# Fitting an antibody Fv to a mixed surface on ApaG

The site on ApaG from Parvibaculum lavamentivorans posed a problem of mixed chemistry. Its strands and loops place aliphatic and aromatic side chains close to charged groups and exposed backbone, so a binder has to cover nonpolar surface without stranding polar atoms away from water.

Target sequence: MYSAMTRSINILVEPTYLEDQSEPDQDYYVWAYHVTIENKGPETVRLRARYWKITDATGHVHEVRGPGVVGEQPLLRPGEKFEYTSGTPLGAPSGIMFGNYEMETAEGEKFEVDIPAFSLDSPHAKRMLH

Starting Fv: VH: QVQLQESGPGLVKPSETLSLTCTVSGFSISFQLYHWVRQAPGKGLEWLGVIFGEDLEYYNTPFTSRLTISVDTSKNQFSLKLSSVTAADTAVYYCARQESRSGLHWGQGTLVTVSS VL: EIVLTQSPDFQSVTPKEKVTITCRASQSVKKKLHWYQQKPDQSPKLLIKHASTLESGIPSRFSGSGSGTDFTLTINSLEAEDAATYYCQQSYDYPYTFGQGTKLEIK

Modelled complex:
């Protein structure tokens, strides 16, 4: 469980390696990530856009920018939350993922909310003798 | 058998947005790699972009400002929108599915003509 | 961006002969190289995946070889139905790229 808070907006992320969706023999590794976005502040906000940066253990980098999340731009009143699950493939058995969401207040002010950096771990990472 | 079917208008006016949908049958669209590729008449294949799940898309460099790929899991569909089209965007548009970074399995293709 | 260069661009061939098409990558793609057949007015059809693995339902006269930067598609004993354009494609890194195509015609 990973978390970050920006302007009283809490972002929780729980990554899970998907063994049955992965094919390690073909360098194909898949994770789900479950995101919870909770508005613990006094302002009503709407999620407008997302940014992700994904880096695998070989140094490959993938950046994603797009509107909303899972086809929605959720409105969060004080105390409300929104949850979704999505996923990412990697060409390596491990990596790191982080990003931000662009939020907008009822008055039209835009600000970024941090998505906590989280590790994408799998049982297929190469063993090292010590 | 994989069933991929492109649909959308065959004629689009210059400066407008080209919008296509790919309907997937026989497989859940979740957690698979779905691609768009096009082919101008008499020309080769041009990769446009890919989406994984609903959050991870990557676009070929010339298209990063004009192209949007999205997913509707409730309809088992993914879509392409290409804004500000010109005659150079006239092509057959293919959707394709990819398993485990292997090769592509293609839909039937749909011709889109950009003309006044 | 990884450039794939096919050779030849065009070839006219007699039935029953052996045909060889090459694909050269501007940098190593390991074995993430695939071959497609496209007949007129049809979508591309996957023939060979991962350089050398024959796709299910594809005739055994098709074979692929290579690794790294140099790849070959071979058609042993060409048949009339093999008249088509052939493309290589790499899935090693984004953006995915295709070769320019090789058109085969039957004499």

All structures and effects on binding were computed by a predictive model, and none was measured. Residues are numbered sequentially along each chain, not by an antibody scheme. Each variant was made from and compared with the template, the best design up to that point.

## Variant 1

Heavy-chain Q32R + L56I + E57P was predicted to be neutral. On the heavy chain, Arg32 gained a hydrogen bond to target Gln21, and Pro57 traded a salt bridge with target Arg50 for a backbone hydrogen bond to target His62. Heavy-chain Ile56 lost leucine's contacts with target Trp52 and Thr88. Gains and losses may have cancelled, and the starting design remained the template.

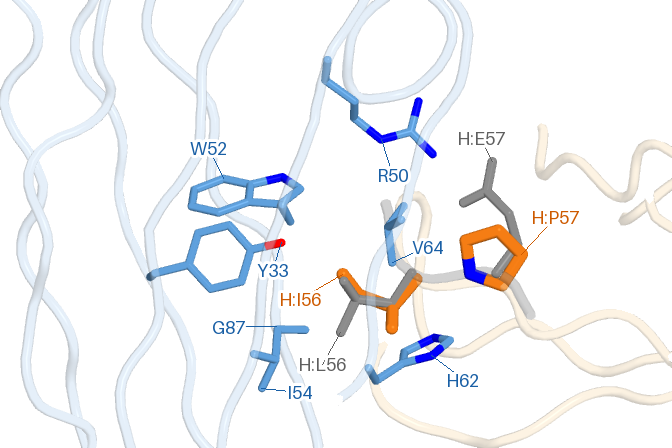
Heavy-chain L56I + E57P near target Arg50, Ile54, His62 and Val64, with old side chains gray, new ones orange and target residues blue. Here and below, any dashes link polar atoms that lie close in one sampled model; the description keeps to bonds found in a majority of the models.

## Variant 2

Heavy-chain S100E + light-chain K32T was predicted to be deleterious. Heavy-chain Ser100 had hydrogen-bonded to target Glu23, whereas glutamate put a like charge beside it. Light-chain Thr32 lost lysine's hydrogen bond to the backbone of target Gln26. Either the repulsion or the lost bond could have been responsible.

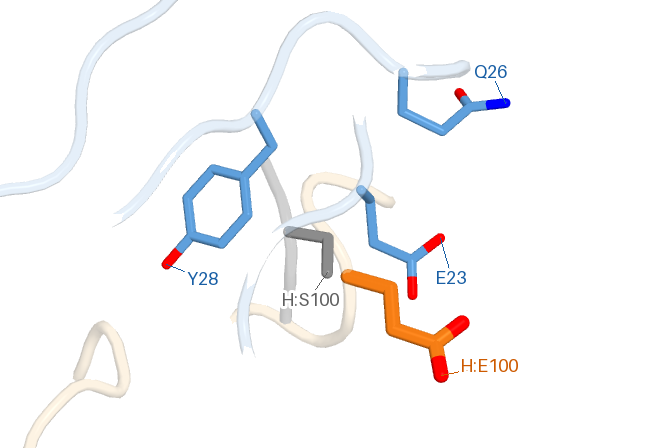
Heavy-chain S100E beside target Glu23, Gln26 and Tyr28.

## Variant 3

The single substitution heavy-chain F31H was predicted to be deleterious. Phenylalanine had rested against target Leu18, Ala32, Ser86 and Gly87, while histidine lay against target Gln21 and made a backbone hydrogen bond to target Tyr28. The smaller, more polar ring probably suited the original patch less well. Heavy-chain Asp55 also lost its salt bridge with target Arg50.

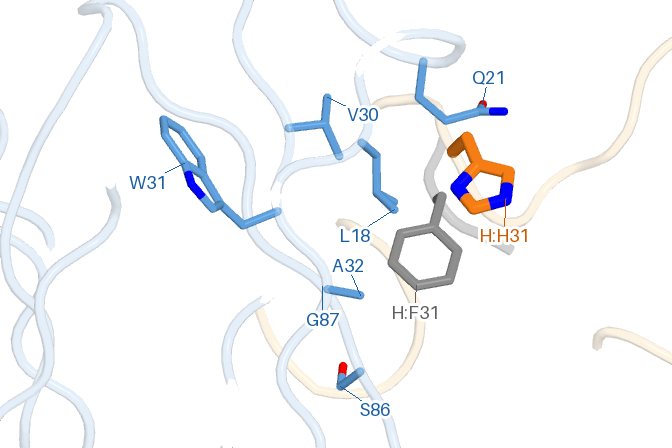
Heavy-chain F31H among target Leu18, Gln21, Ala32, Ser86 and Gly87.

## Variant 4

Heavy-chain Q32R + E54P + light-chain K30G was predicted to be beneficial, and all three substitutions entered the template. Heavy-chain Pro54 kept glutamate's contact with target Val70 and added target Ser86. Its neighbour Asp55 gained packing against target Val70 and a hydrogen bond to target Ser86, giving up bonds to target Tyr33 and Tyr84. Neither heavy-chain Arg32 nor light-chain Gly30 touched the target consistently. Proline may have settled the loop against the target, although its contribution was not isolated.

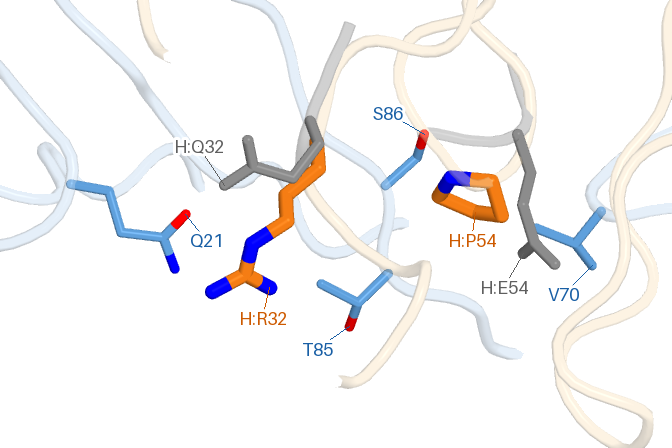
Heavy-chain E54P + Q32R with target Gln21, Val70, Thr85 and Ser86.

## Variant 5

For heavy-chain D55M + S100Y + light-chain K32L, the predicted effect was strongly deleterious. Heavy-chain Asp55 had formed a salt bridge with target Arg50 and hydrogen bonds to target Ser86 and the Val70 backbone, a network that a methionine side chain cannot reproduce. The pose shifted, with heavy-chain Met55 against target Ser86 and Gly87, and heavy-chain Tyr100 reaching target Pro89, Leu90 and Gly91. Light-chain Leu32 also lost lysine's hydrogen bonds to target Gln26.

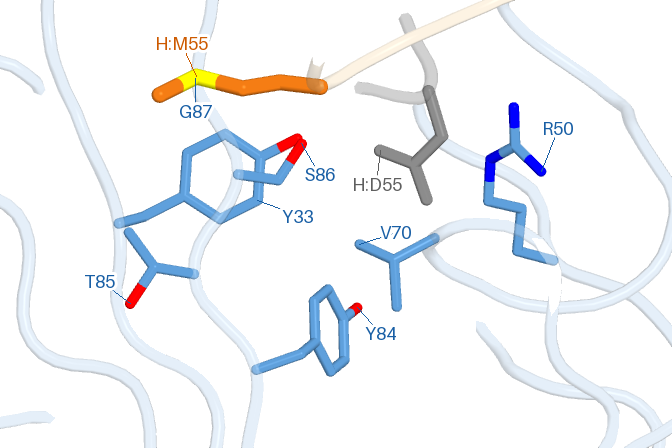
Heavy-chain D55M near target Arg50, Val70, Ser86 and Gly87.

## Variant 6

Heavy-chain S100A + light-chain D93Q was predicted to be deleterious. Heavy-chain Ala100 still met target Tyr28 but lacked the hydroxyl that had bonded to target Glu23. Light-chain Gln93 lost aspartate's hydrogen bond and packing with target His60. Two polar contacts disappeared together, so their costs could not be separated.

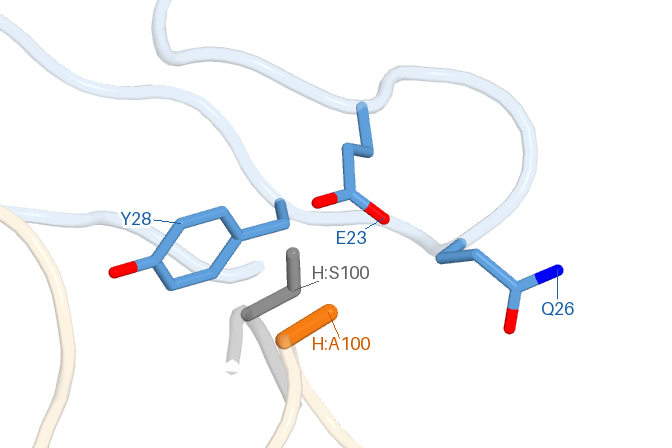
Heavy-chain S100A beside target Glu23, Gln26 and Tyr28.

## Variant 7

A strongly deleterious effect was predicted for heavy-chain E57L + E99D + R101P. Heavy-chain Leu57 gave up the salt bridge with target Arg50 and only grazed target Val64. Heavy-chain Pro101 lay against target Gln26, Asp27 and Tyr28, while heavy-chain position 99 had no lasting contact before or after. Losing the glutamate's interactions without replacement may have contributed, but the contacts did not clearly explain so large an effect.

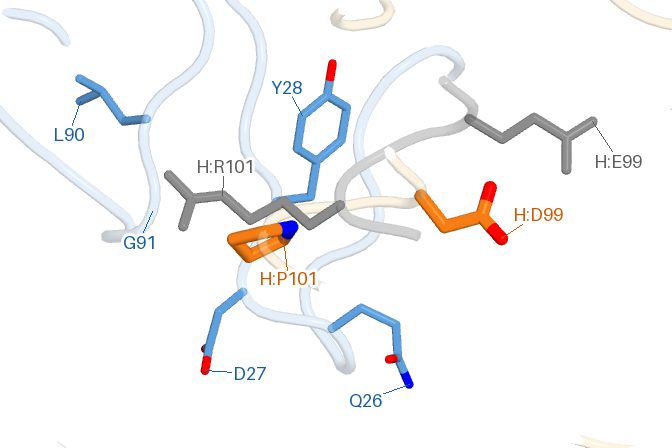
Heavy-chain R101P + E99D near target Gln26, Asp27 and Tyr28.

## Variant 8

Heavy-chain L56M + S100G was predicted to be beneficial and became the template. Heavy-chain Met56 kept target Ile54 and Thr88, left Val64, and reached the target's Tyr33 and Trp52, aromatic partners that suit a flexible thioether. Heavy-chain Gly100 lost serine's hydrogen bond to target Glu23 and only brushed that loop, but glycine may have relieved crowding or freed the backbone. Heavy-chain Phe31 moved from target Ala32, Ser86 and Gly87 toward target Gln21 and Tyr28. It had done so in variants 5 to 7 too, so this movement did not explain the gain.

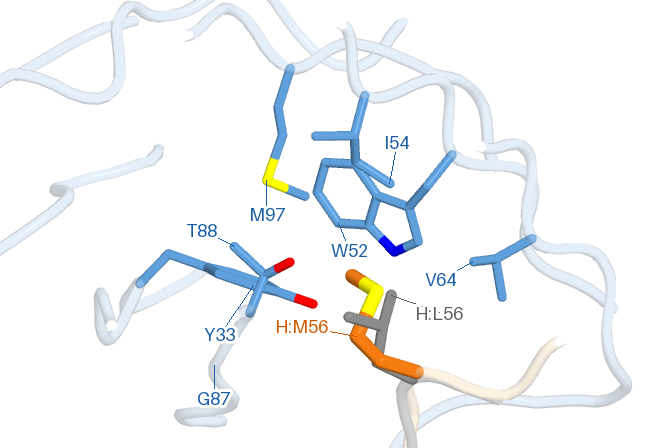
Heavy-chain L56M among target Tyr33, Trp52, Ile54, Val64 and Thr88.

## Variant 9

Heavy-chain M56K + light-chain K32Y + Y92H was predicted to be strongly deleterious. Heavy-chain Lys56 hydrogen-bonded to target Tyr33 but lost the packing against target Trp52, Ile54 and Thr88, and a charge in this largely nonpolar spot was plausibly costly. Light-chain Tyr32 replaced a salt bridge to target Asp27 with a hydrogen bond, another possible cost. Light-chain His92 stayed against target His60 and added a backbone hydrogen bond.

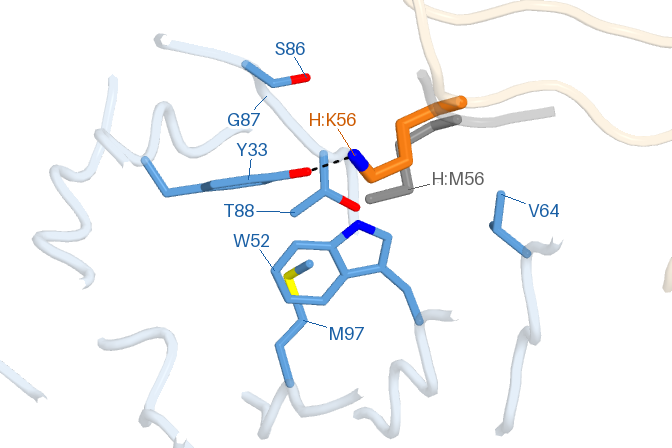
Heavy-chain M56K near target Tyr33, Trp52 and Thr88.

## Variant 10

On its own, heavy-chain R101P was predicted to be neutral and was not kept. Arginine had touched target Asp27, Tyr28 and Gly91 and hydrogen-bonded to the backbone of target Pro89, whereas proline met target Gln26 and Tyr28. Arginine's reach and charge thus seemed dispensable, which pointed toward the other substitutions in variant 7, although the template had differed there.

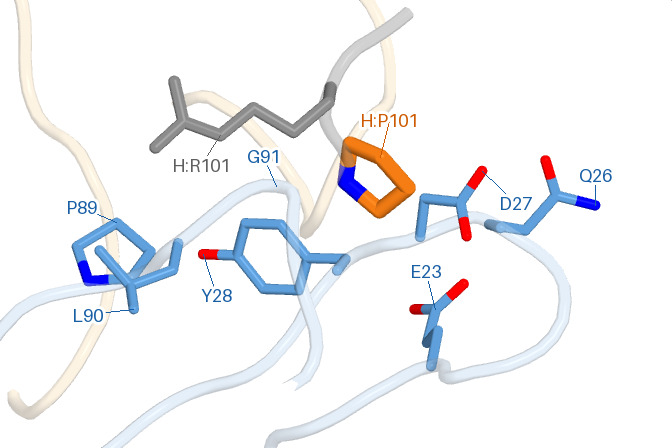
Heavy-chain R101P with target Gln26, Asp27, Tyr28, Pro89 and Gly91.

## Variant 11

The prediction for heavy-chain F52D + D55L + light-chain Y92S was strongly deleterious. The Fv could not be placed reliably, so only the former contacts were informative. Heavy-chain Phe52 had covered target Gly87, Thr88 and Pro89, heavy-chain Asp55 had hydrogen-bonded to target Arg50 and Val70, and light-chain Tyr92 had leaned on target His60. Putting charge at a packing position and hydrocarbon at a polar one may have mismatched both.

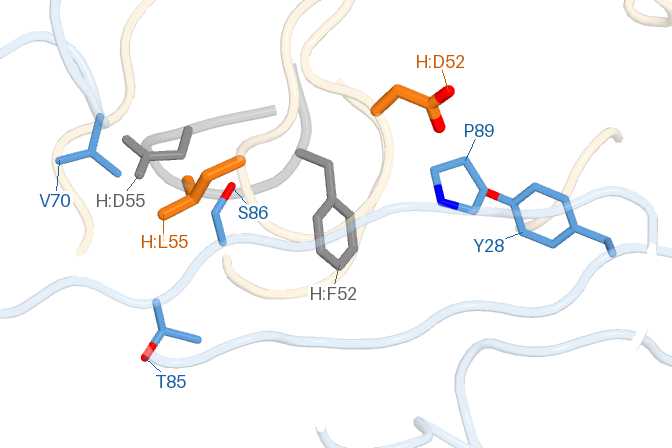
Heavy-chain D55L + F52D near target Val70, Ser86 and Pro89, with the old binder laid onto the new pose.

## Variant 12

Heavy-chain F52Y + G100Y was predicted to be strongly deleterious, and the modelled pose was too uncertain to interpret. The added hydroxyl may have fitted poorly where heavy-chain Phe52 had met target Gly87, Thr88 and Pro89. Alternatively, a large ring replacing glycine may have crowded target Glu23, Gln26 and Tyr28, consistent with the shifted pose that accompanied heavy-chain Tyr100 in variant 5.

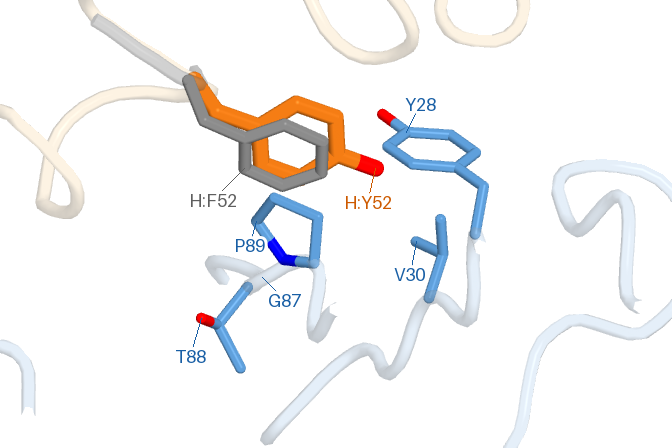
Heavy-chain F52Y near target Val30, Gly87, Thr88 and Pro89.

## Variant 13

Together, heavy-chain E57R + R101H were predicted to be deleterious. Heavy-chain Arg57 turned the salt bridge with target Arg50 into a close approach of positive charges, a likely penalty. Heavy-chain His101 kept contact with target Tyr28 and bonded to the target backbone at Asp27 instead of Pro89. Light-chain Lys32 also lost its salt bridge with target Asp27.

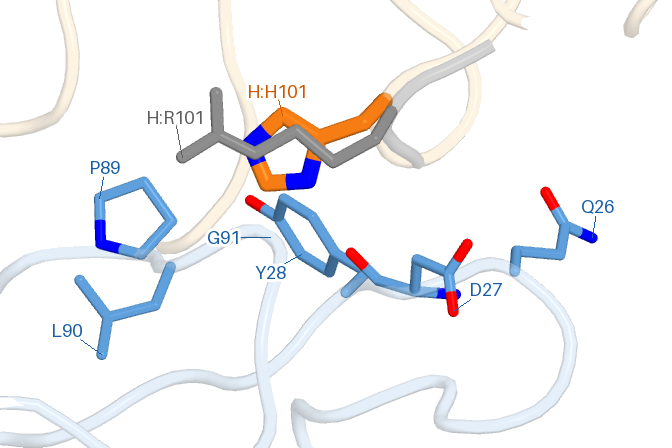
Heavy-chain R101H with target Asp27, Tyr28, Pro89 and Leu90.

## Variant 14

Heavy-chain F31Q + Y58L + R101K was predicted to be strongly deleterious. Heavy-chain Gln31 hydrogen-bonded to target Gln21 but lost the ring's contacts with target Leu18 and Val30. Heavy-chain Leu58 still touched target His62, and heavy-chain Lys101 moved to target Glu23 and Gln26. The loss of nonpolar packing echoed variant 3, though the other substitutions may have added to the cost.

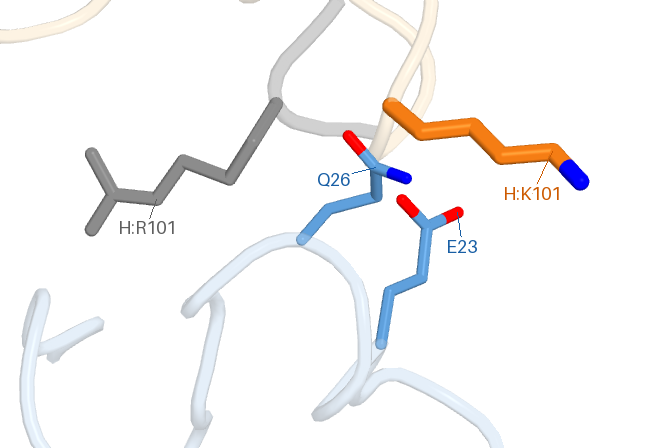
Heavy-chain R101K beside target Glu23 and Gln26, with the old binder laid onto the new pose.

## Variant 15

The reversion heavy-chain M56L was predicted to be neutral, so methionine stayed. Leucine kept target Ile54 and Thr88 and exchanged target Tyr33 and Trp52 for Val64. Either hydrophobic side chain appeared adequate, suggesting that heavy-chain S100G had supplied much of the benefit in variant 8.

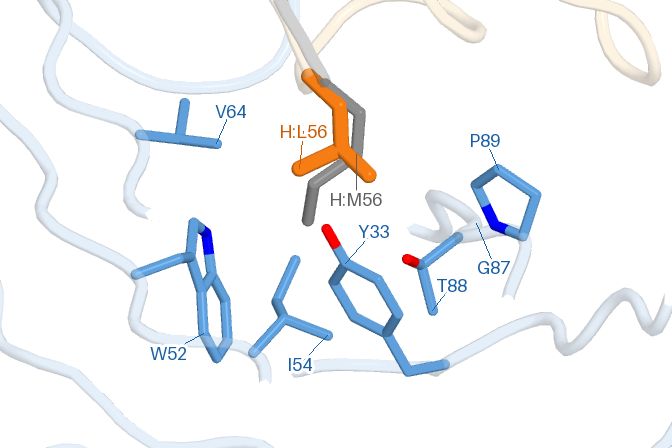
Heavy-chain M56L among target Tyr33, Trp52, Ile54, Val64 and Thr88.

## Variant 16

With heavy-chain F52Y + M56V + R101E, the predicted effect was strongly deleterious, and no dependable pose emerged. Valine may have been too short to cover target Ile54 and Thr88, and glutamate may have been repelled by target Asp27. Heavy-chain Tyr52 was shared with variant 12, which made it suspect, but it was never tested alone.

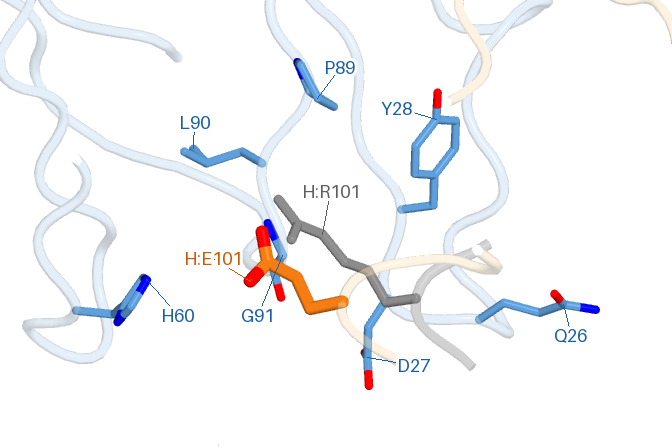
Heavy-chain R101E near target Gln26, Asp27, Tyr28 and Pro89.

## Variant 17

Heavy-chain E57P alone was predicted to be beneficial and was carried into the template. As in variant 1, proline gave up the salt bridge with target Arg50, made a backbone hydrogen bond to target His62 and rested against target Val64. Heavy-chain Phe31 also returned to target Ala32, Ser86 and Gly87. A close fit along the target strand was apparently worth more than the ion pair. In variant 1, the accompanying substitutions or the different template may have masked this benefit.

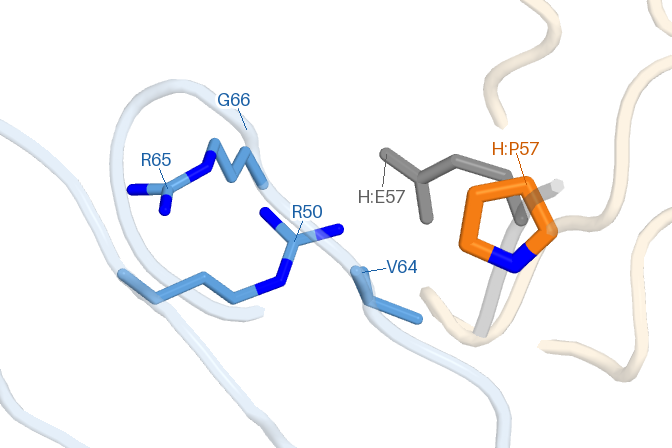
Heavy-chain E57P near target Arg50, Val64, Arg65 and Gly66.

## Variant 18

Heavy-chain P57T + R101N was predicted to be neutral, leaving the template unchanged. Heavy-chain Thr57 only skimmed target Glu63 and Val64, and heavy-chain Asn101 kept target Tyr28 but lost Asp27. New contacts may have compensated: heavy-chain Met56 reached target Tyr33, and light-chain Lys32 bonded to the backbone of target Gln26.

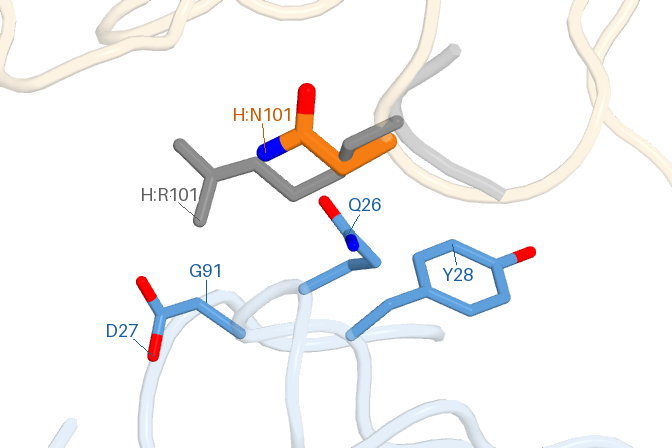
Heavy-chain R101N with target Gln26, Asp27, Tyr28 and Gly91.

## The final design

The best design was variant 17, carrying heavy-chain Q32R + E54P + L56M + E57P + S100G and light-chain K30G. It was predicted to be far better than the start, and its interface was modelled with confidence.

Final Fv: VH: QVQLQESGPGLVKPSETLSLTCTVSGFSISFRLYHWVRQAPGKGLEWLGVIFGPDMPYYNTPFTSRLTISVDTSKNQFSLKLSSVTAADTAVYYCARQEGRSGLHWGQGTLVTVSS VL: EIVLTQSPDFQSVTPKEKVTITCRASQSVGKKLHWYQQKPDQSPKLLIKHASTLESGIPSRFSGSGSGTDFTLTINSLEAEDAATYYCQQSYDYPYTFGQGTKLEIK

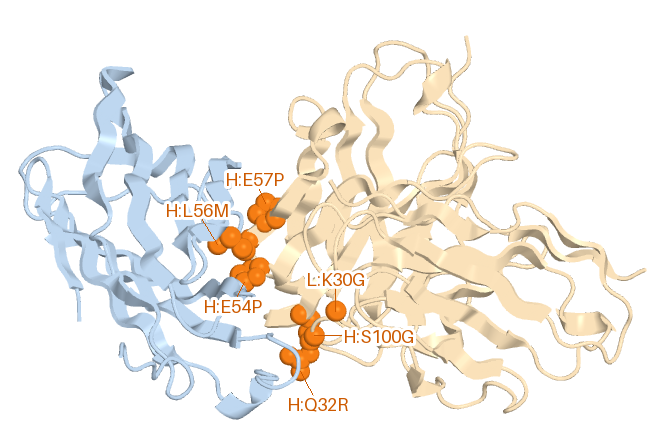
The whole final complex, with the target pale blue, the binder pale orange and side chains that differ from the start as orange spheres.

## What this target wants from a binder

The predictions favored an interface carried mainly by the heavy chain. Its Phe31 covered target Leu18 and Ala32, its Phe52 lay over target Val30 and Gly87 to Pro89, and methionine or leucine at its position 56 met target Ile54, Val64 and Thr88. Beside these nonpolar contacts, heavy-chain Asp55 engaged target Arg50, Ser86 and the Val70 backbone. The case for heavy-chain Phe52 and Asp55 rested on combined substitutions only.

Compact residues were favored nearby on the heavy chain: proline at 57, probably glycine at 100, and possibly proline at 54. Heavy-chain position 101 was more tolerant, accepting proline and, in combination, asparagine against target Tyr28. Light-chain His50 and Asp93 added hydrogen bonds to target Gln26 and His60, respectively.

The predictions argued against more polar or charged replacements at heavy-chain positions 31, 52 and 56, a hydrophobic residue at 55, and bulk at 100. They also disfavored variants that placed a positive charge beside target Arg50 or a negative one beside target Glu23. Apart from heavy-chain F31H, these warnings came from variants with several substitutions and remained inferences.